The target was an NAD(P)-binding domain-containing protein from Bacteroidota.

Target sequence: MNITIFGGTGPAGLLVIEKALADGHRVVTYVRPSTSISIENSKLVIIRGELSDAGRIEEAVIGADAVISLIGPKKKSKQLDISIGYMNIIAAMKKTGTKRLITAVSSSYSDPNDSFQFMVSFGVVMLKVLAPGILKDIVTFGDLIRNSGLDWTMARVPMLKTKPAQGNIHIGYAGDGKFSFFELSRADLANFLLAQLDTNDYLYKAPAISK

Starting nanobody, numbered sequentially along the chain: QVQLQESGGGLVAAGGSLRLSCAASGNLDIRHVVGWYRQAPGKERELVASIFYDGVANYADSVKGRFTISRDNAKNTVYLAMASLKPEDTAVYYCAAKDALDLLLGSIGSEPYEYWGQGTQVTVSS

In silico complex, binder last:
């Protein structure tokens, strides 16, 4: 498949690119102009631009069968930076006719199927105290994806760890008695995101995934 | 800037108890998550337990039910109470402080702010 990847230079994103290339996909990755990326592969195309650059994002999305996005706010993110990125990604996808959108989003973004879980609520309160603008961005772009009209899936993630894939991840919702706020390996996340290319099981769903 | 100093290590018989202390020279506040890590000879350093400013804690599966992390914010000190010690708990134990926002964002795993202590040896005899 032709896959366009946003947020590919973070640790989880690099694993998604490497796995996608190993599976024989052609990959376009969109990266900030200042970001280094050392992956060399004849099936990898690198496009450089900002999340605010709608034209460059459209160029990255043209010809894609699916878009995988791991973009998320950082401590220094400006207000709504990621939401602007998703607005541009969604607009490009609609214009080019690409429908499949697979994303990773913080578990601080709520879903109607969630039940109460203390640690999830604690994380939301901590974000509201420490970085209310970041929490607002997360809710905004989560709603943009949900209301996009695209064939979307949102993997809602706990705290991530860099470790080998462990398999047998839990896929559910906050408060289901099995979702863990504290751990998902980045390799298991990458495997889950790529698996969504071949299934509609989580189409229009935002499962919470963990170990 | 925060500097961390561990104490309370030593030699203990299997089934025994120890209490480690991690004293901070700077203010630990809501932005700091403090953790205990351990490194056995020939092994990689691993997380044992971590604690947020308000006392919310996380534990490695290997120590759940035996170890308790606690935090005294007035004293700028974090404790690890270790009970029912086993020979496999033998390691150098390190205290570290990490940025809570970087952990909560769950994202990029880029380098959070980290302050490390020098370590304290715990040896559990069989």
């Amino acid at each position: 498949m032709n896959i366009t990847i946003f947020g590919g230079t973070g640790p989880a994103g690099l694993l998604v690119i490497e796995k996608a290339l190993a599976d024989g996909h052609r990959v376009v990755t969109y990266v900030r102009p200042s970001t280094s990326i050392s992956i060399e592969n004849s099936k990898l195309v690198i496009i450089r631009g900002e999340l605010s650059d709608a034209g460059r994002i459209e160029e990255a999305v043209i010809g894609a069968d699916a878009v995988i996005s791991l973009i998320g706010p950082k401590k220094k993110s400006k207000q709504l930076d990621i939401s602007i990125g998703y607005m541009n990604i969604i607009a490009a996808m609609k214009k080019t006719g690409t429908k499949r959108l697979i994303t990773a989003v913080s578990s601080s973004y709520s879903d109607p199927n969630d039940s109460f879980q203390f640690m999830v609520s604690f994380g939301v309160v901590m974000l509201k105290v420490l970085a209310p603008g970041i929490l607002k961005d997360i809710v905004t772009f989560g709603d943009l994806i949900r209301n996009s009209g695209l064939d979307w899936t949102m993997a809602r993630v706990p705290m991530l760890k860099t470790k080998p894939a462990q398999g047998n991840i839990h896929i559910g919702y906050a408060g289901d008695g099995k979702f863990s706020f504290f751990e998902l390996s980045r390799a298991d996340l990458a495997n889950f995101l790529l698996a969504q290319l071949d299934t509609n099981d989580y189409l229009y769903k935002a499962p919470a995934i963990s170990k | 800037q925060v500097q961390l100093q561990e104490s309370g290590g030593g030699l203990v018989a299997a089934g025994g108890s120890l209490r480690l202390s991690c004293a901070a020279s700077g203010n630990l506040d809501i932005r700091h998550v403090v953790g205990w890590y351990r490194q056995a000879p020939g092994k990689e350093r691993e997380l044992v337990a971590s604690i947020f400013y308000d006392g919310v804690a996380n534990y490695a599966d290997s120590v759940k039910g035996r170890f308790t992390i606690s935090r005294d914010n007035a004293k700028n000190t974090v404790y690890l109470a270790m009970a029912s010690l086993k020979p496999e708990d033998t390691a150098v134990y390190y205290c570290a402080a990490k940025d809570a926002l970087d952990l909560l964002l769950g994202s990029i795993g880029s380098e959070p702010y980290e302050y490390w202590g020098q370590g304290t040896q715990v040896t559990v005899s069989s």

Every structure and every verdict on binding below came from a prediction, and none from a measurement.

The first design changed Asp99 to Leu in the nanobody's CDR3 and was favored by the calculation. The aspartate had formed a salt bridge with the target's Lys75. Leucine gave that up but still lay against the lysine, while binder Leu105 lost touch with target Lys74. Binder Asp102 also paired with Lys75, so a second acid may have been worth less than a nonpolar neighbor for the lysine's long carbon chain. This design became the parent sequence.

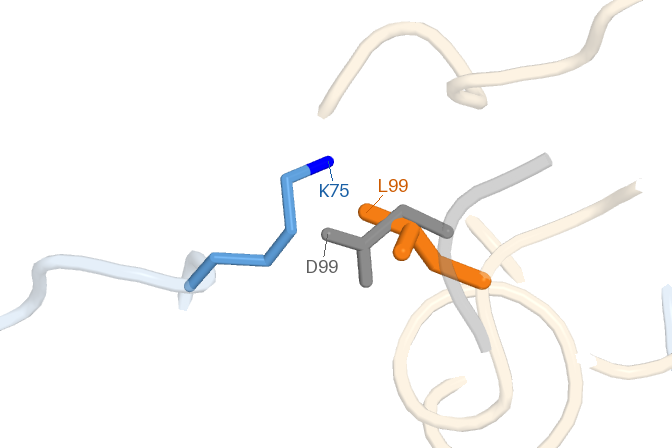
Asp99 to Leu beside target Lys75, with the old side chain in gray, the new one in orange and the target in blue. Dashes in these pictures mark polar contacts in a single prediction; the discussion ignores those that don't recur across predictions.

Glu111 to Phe, also in CDR3, underperformed badly in silico and was dropped. The glutamate had only grazed target Pro11 and Lys75, and the variant could not be placed with confidence. Such light contacts did not explain so large a loss.

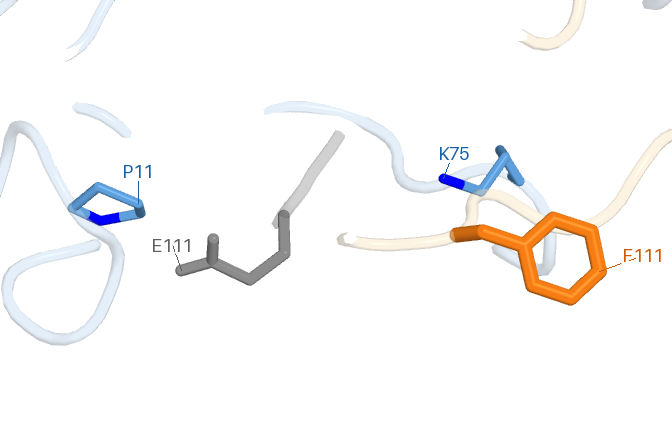
Glu111 to Phe, laid onto the parent's pose, with target Pro11 and Lys75.

Two CDR3 edits came together next, Leu101 to Val and Ser107 to Thr, and the calculation strongly disfavored the pair. Leu101 had rested against target Lys75, Leu130 and Ala131, and Ser107 had made a backbone hydrogen bond to target Arg186. No reliable pose emerged. Both replacements branch close to the backbone and might have strained the loop, but neither could be blamed individually.

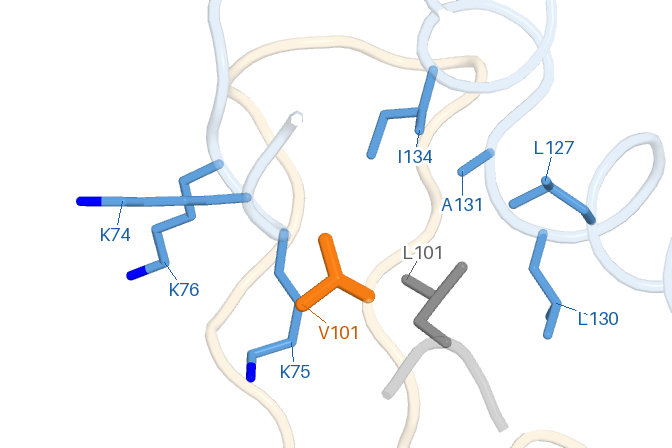
Leu101 to Val, laid onto the parent's pose, with target residues including Lys75, Leu127, Leu130 and Ala131.

With Leu103 to Ile in CDR3, the design performed about as well as the parent sequence. Leucine had reached target Met159, Phe181 and Phe182, whereas isoleucine kept only the methionine. The lost aromatic contacts apparently cost little, but nothing was gained and leucine stayed.

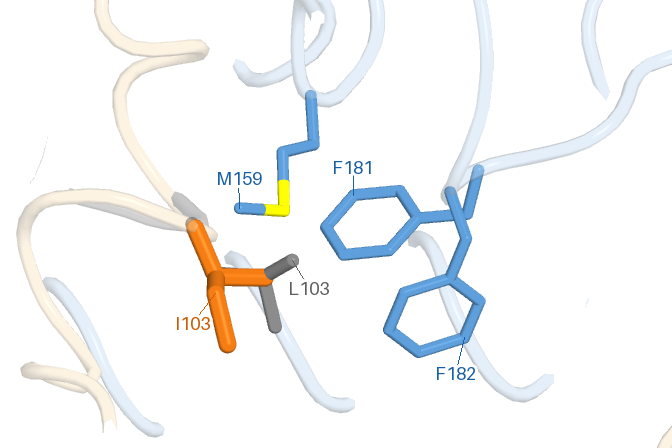
Leu103 to Ile with target Met159, Phe181 and Phe182.

Ser110 to Gly was disfavored by the calculation and set aside. This CDR3 serine had merely brushed target Lys74 and Lys75, and the variant's pose was uncertain. Glycine may have loosened the loop, though the contacts themselves offered no explanation.

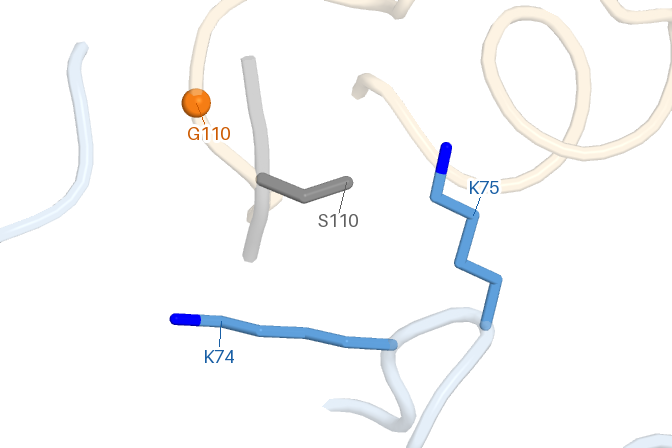
Ser110 to Gly near target Lys74 and Lys75.

Changing Lys98 to Leu, near the start of CDR3, gave a design that outperformed the parent sequence in silico. Lysine had leaned on target Met159, and leucine touched both Met159 and Phe182. This greasy patch plausibly preferred an uncharged partner. Elsewhere, binder Glu44 gained a salt bridge to target Lys211, Ser50 met Phe182, Asn58 moved from Phe182 to Met119, and Leu101 left Ala131. Leu98 was carried forward alongside Leu99.

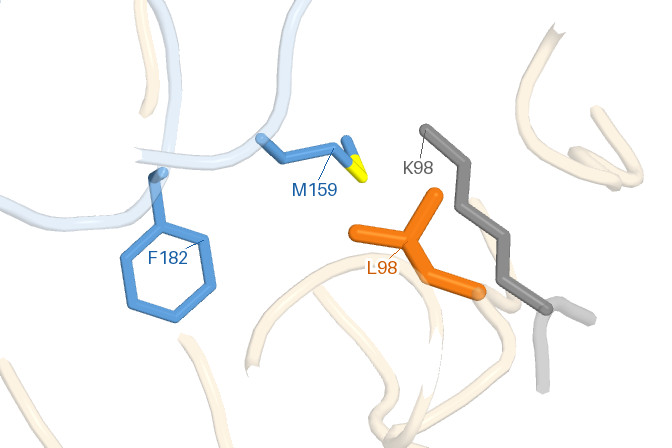
Lys98 to Leu with target Met159 and Phe182.

Val56 to Gly, in CDR2, made no clear difference to the calculation. Valine had sat against Phe118, Met119 and Phe122 on a target helix, while glycine only skimmed Phe122. That packing seemed dispensable, a reminder that a visible contact need not contribute much. The parent sequence kept its valine.

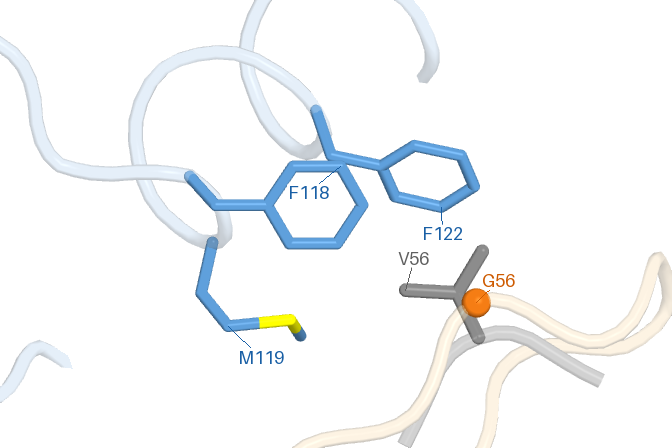
Val56 to Gly with target Phe118, Met119 and Phe122.

Nearby in CDR2, Asn58 to Pro underperformed in silico and was not kept. Proline retained the asparagine's contact with target Met119 and added Phe182, but binder Phe52 came away from target Met126. Proline restricts the backbone and lacks an amide hydrogen, so it may have disturbed the way CDR2 presented Phe52.

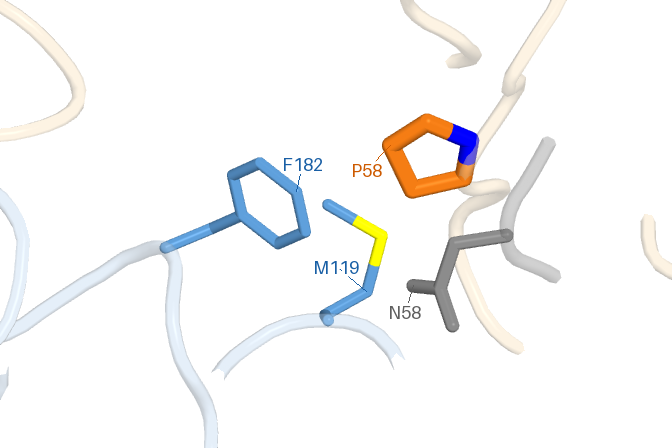
Asn58 to Pro with target Met119 and Phe182.

The CDR3 edit Gly109 to Tyr was heavily disfavored. Glycine had sat lightly by target Gly10 and Pro11, whereas tyrosine pressed against the stretch from Leu70 to Lys74. Binder Ser50 and Leu103 both lost target Phe182, although Asn58 regained it, and the salt bridge from Glu44 to Lys211 disappeared. The ring probably found room only at the expense of the wider fit, so glycine remained.

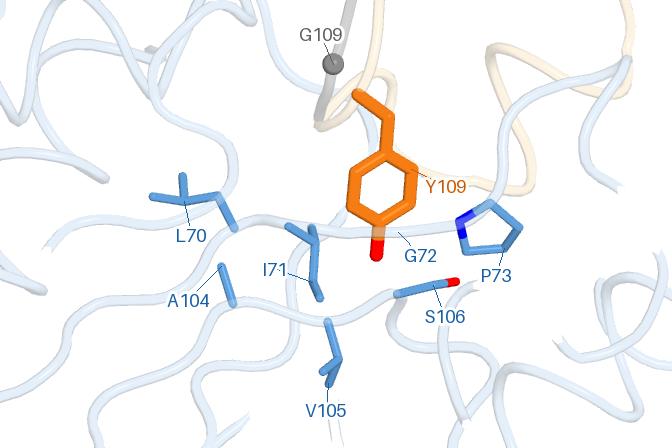
Gly109 to Tyr with target Leu70 through Pro73 and Ala104 through Ser106.

One position earlier, Ile108 to Met also fell far behind the parent sequence in silico. Isoleucine had nestled among target Leu70, Val105, Val157 and Leu160, while methionine contacted only Ala104. Binder Glu44 also lost its links to target Gln166 and Lys211, and Ile30 left Leu130. The pocket appeared to suit a compact, branched side chain better than a long, flexible one. Isoleucine stayed.

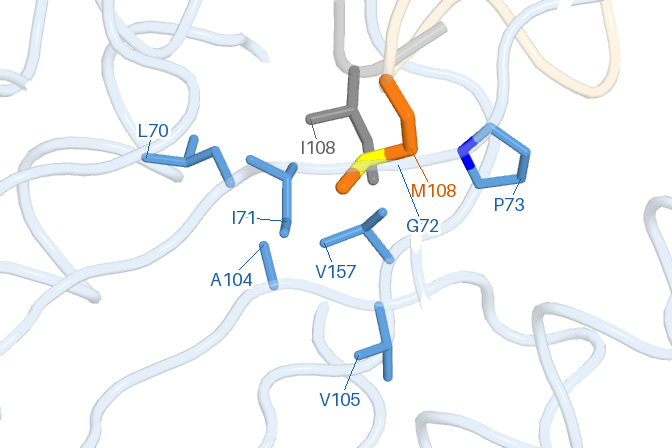
Ile108 to Met with target residues including Leu70, Ala104, Val105 and Val157.

Gly106 to Ile and Gly109 to Asn were made together in CDR3, and the calculation disfavored them by a wide margin. Gly106 had shared a backbone-to-backbone hydrogen bond with target Leu160. Isoleucine instead packed against Val105, Ser106 and Val157, and Asn109 met target Gly10. In the binder's framework, Glu44 lost its polar links and Leu47 left Phe182. Crowding was a likely cause, as with Tyr109, but the edits could not be separated and both were discarded.

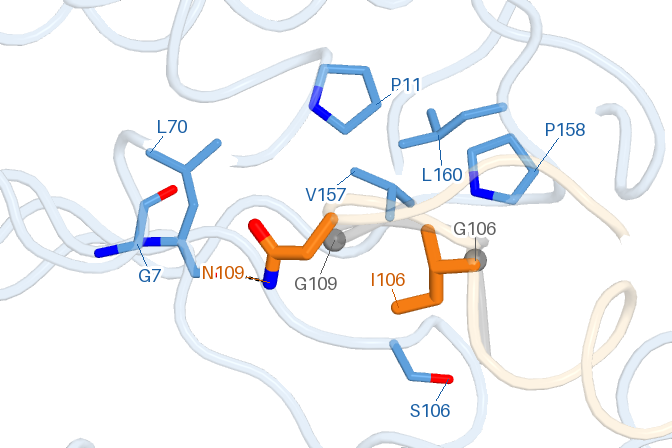
Gly106 to Ile and Gly109 to Asn with target residues including Pro11, Ser106, Val157 and Leu160.

Back in CDR2, Asn58 to Asp outperformed the parent sequence in silico and replaced it. Aspartate touched target Met119 just as asparagine had, while binder Phe52 gained target Phe181 and Asp102 gained Met159. Unlike proline, it preserved the shape and backbone freedom of asparagine. No salt bridge appeared at this position, so the benefit may have been indirect.

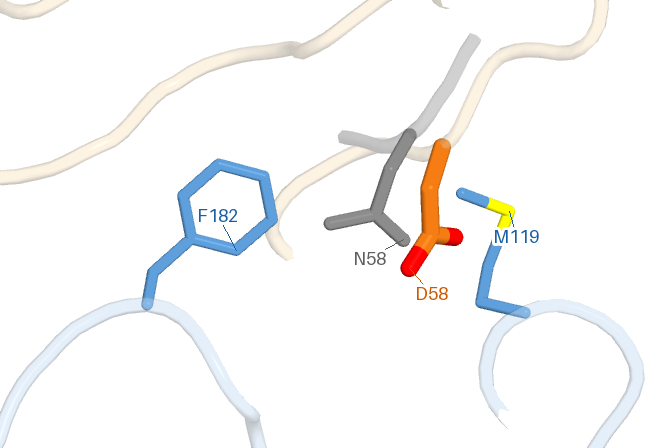
Asn58 to Asp with target Met119 and Phe182.

Arg31 to Gln in CDR1, combined with Ala100 to Val in CDR3, was favored by the calculation. Position 31 only grazed target Leu130 before and after. Alanine had done the same, but valine packed against both Met126 and Leu130. Binder Phe52 traded Phe181 for Gly123, Val56 left Met119, and Leu104 lost a backbone hydrogen bond to target Ser108. Fuller coverage of the hydrophobic helix was a plausible reason for the gain, although neither edit was tested alone. Both entered the parent sequence.

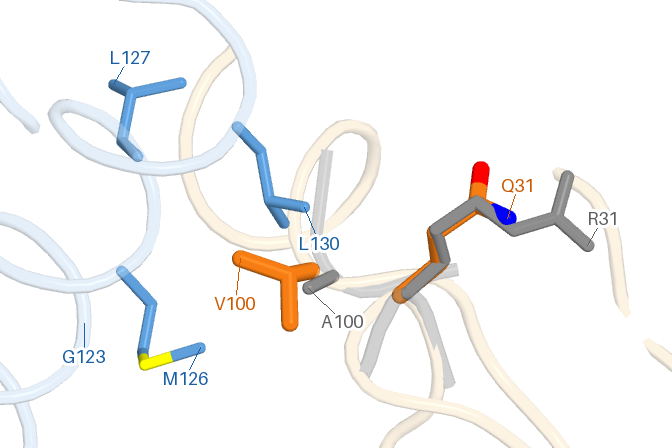
Ala100 to Val and Arg31 to Gln with target Gly123, Met126, Leu127 and Leu130.

A design with Ile30 to Val in CDR1 and Ser50 to Asn in CDR2 underperformed sharply in silico. Ile30 had packed against target Met126 and Ser50 against Phe182, and their replacements made only glancing contact. Binder Val33 also lost Phe182, and Phe52 lost Gly123 and Met126. New contacts from Leu104 and Leu105 evidently did not compensate. Either edit might have loosened the fit, and neither was kept.

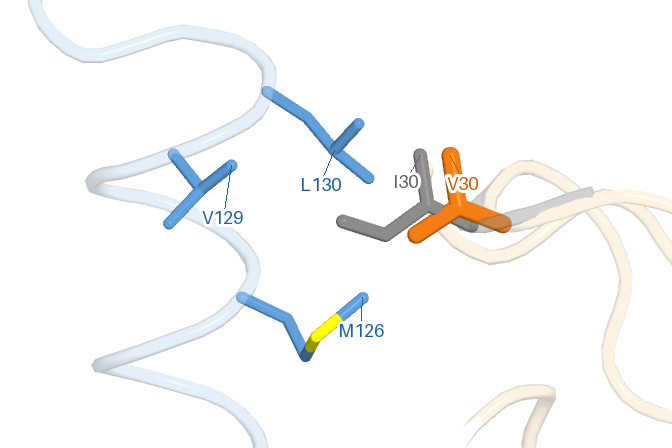
Ile30 to Val with target Met126, Val129 and Leu130.

Pro112 to Lys, in CDR3, was strongly disfavored and dropped. Proline had rested on target Met159, whereas lysine found no stable partner. The whole pose shifted, taking binder Val33, Leu47 and Ser50 off target Phe182. The proline ring may have both braced the loop and supplied a nonpolar surface, roles that a flexible, charged chain would fill poorly.

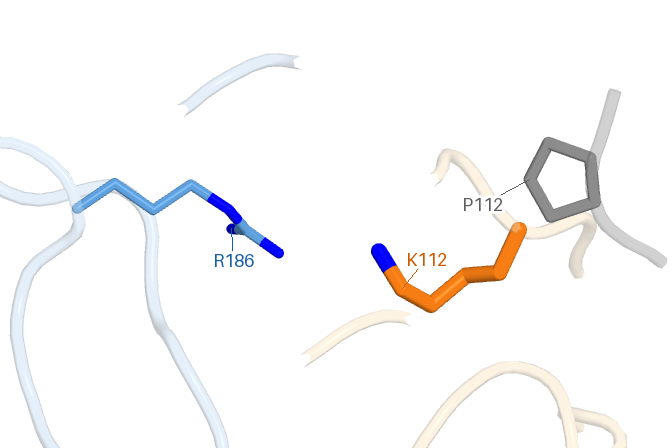
Pro112 to Lys with target Arg186, the old binder laid onto the new pose.

Leu98 to Phe left the design roughly level with the parent sequence in silico. Both CDR3 side chains contacted target Met159 and Phe182. Taken with the earlier lysine, this suggested that nonpolar character mattered here and that extra bulk added little. Leucine was retained.

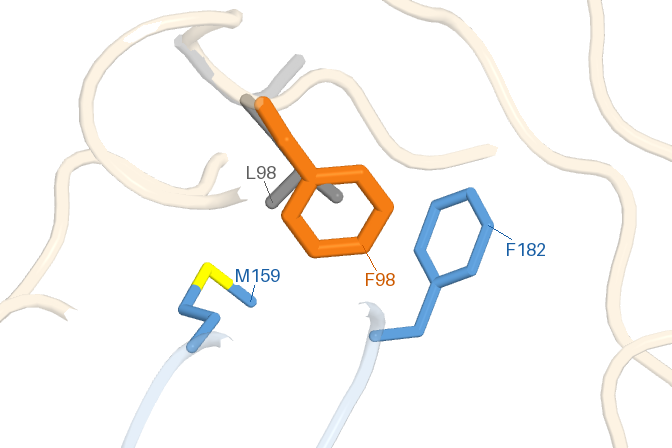
Leu98 to Phe with target Met159 and Phe182.

The best design overall carried Arg31 to Gln, Asn58 to Asp, Lys98 to Leu, Asp99 to Leu and Ala100 to Val. It far outperformed the starting nanobody in silico, and its interface was predicted with confidence.

Its sequence was: QVQLQESGGGLVAAGGSLRLSCAASGNLDIQHVVGWYRQAPGKERELVASIFYDGVADYADSVKGRFTISRDNAKNTVYLAMASLKPEDTAVYYCAALLVLDLLLGSIGSEPYEYWGQGTQVTVSS

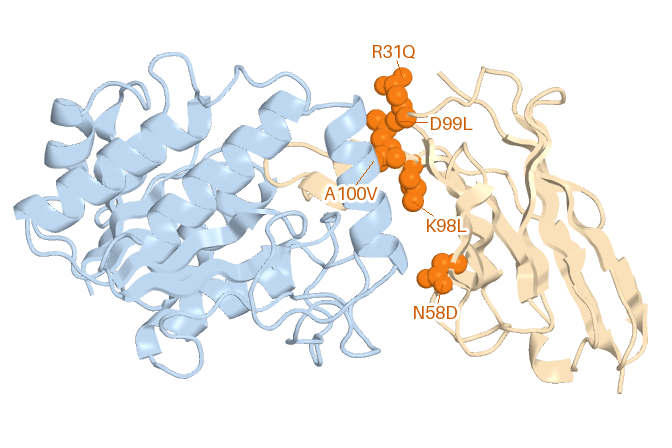
The whole final complex, with the target in pale blue, the binder in pale orange and side chains that differ from the start as orange spheres.

Against this target, the predictions favored broad nonpolar coverage. Binder Ile30, Phe52, Val100, Leu101, Leu104 and Leu105 covered the helical surface from target Met119 to Ile134. Binder Leu98, Leu103 and Pro112 met target Met159, with Val33, Leu47 and Ser50 joining them around Phe182. Leucine was preferred over the original charged residues at 98 and 99, and aspartate over asparagine or proline at 58. Positions 56 and 103 tolerated the changes tried.

The predictions also favored leaving the CDR3 stretch from Gly106 to Pro112 intact. It placed a branched Ile108 in the pocket formed by target Leu70, Val157 and Leu160, and made hydrogen bonds to Leu160 and Arg186. In the best design, the binder's acidic Asp102, Glu111 and Glu114 paired with target Lys75, Arg186 and Lys161, respectively. The changes to avoid, by these calculations, were enlarging the loop's glycines, replacing Ile108 with a flexible chain, and giving up Ser110, Glu111 or Pro112, even where their contacts had looked slight.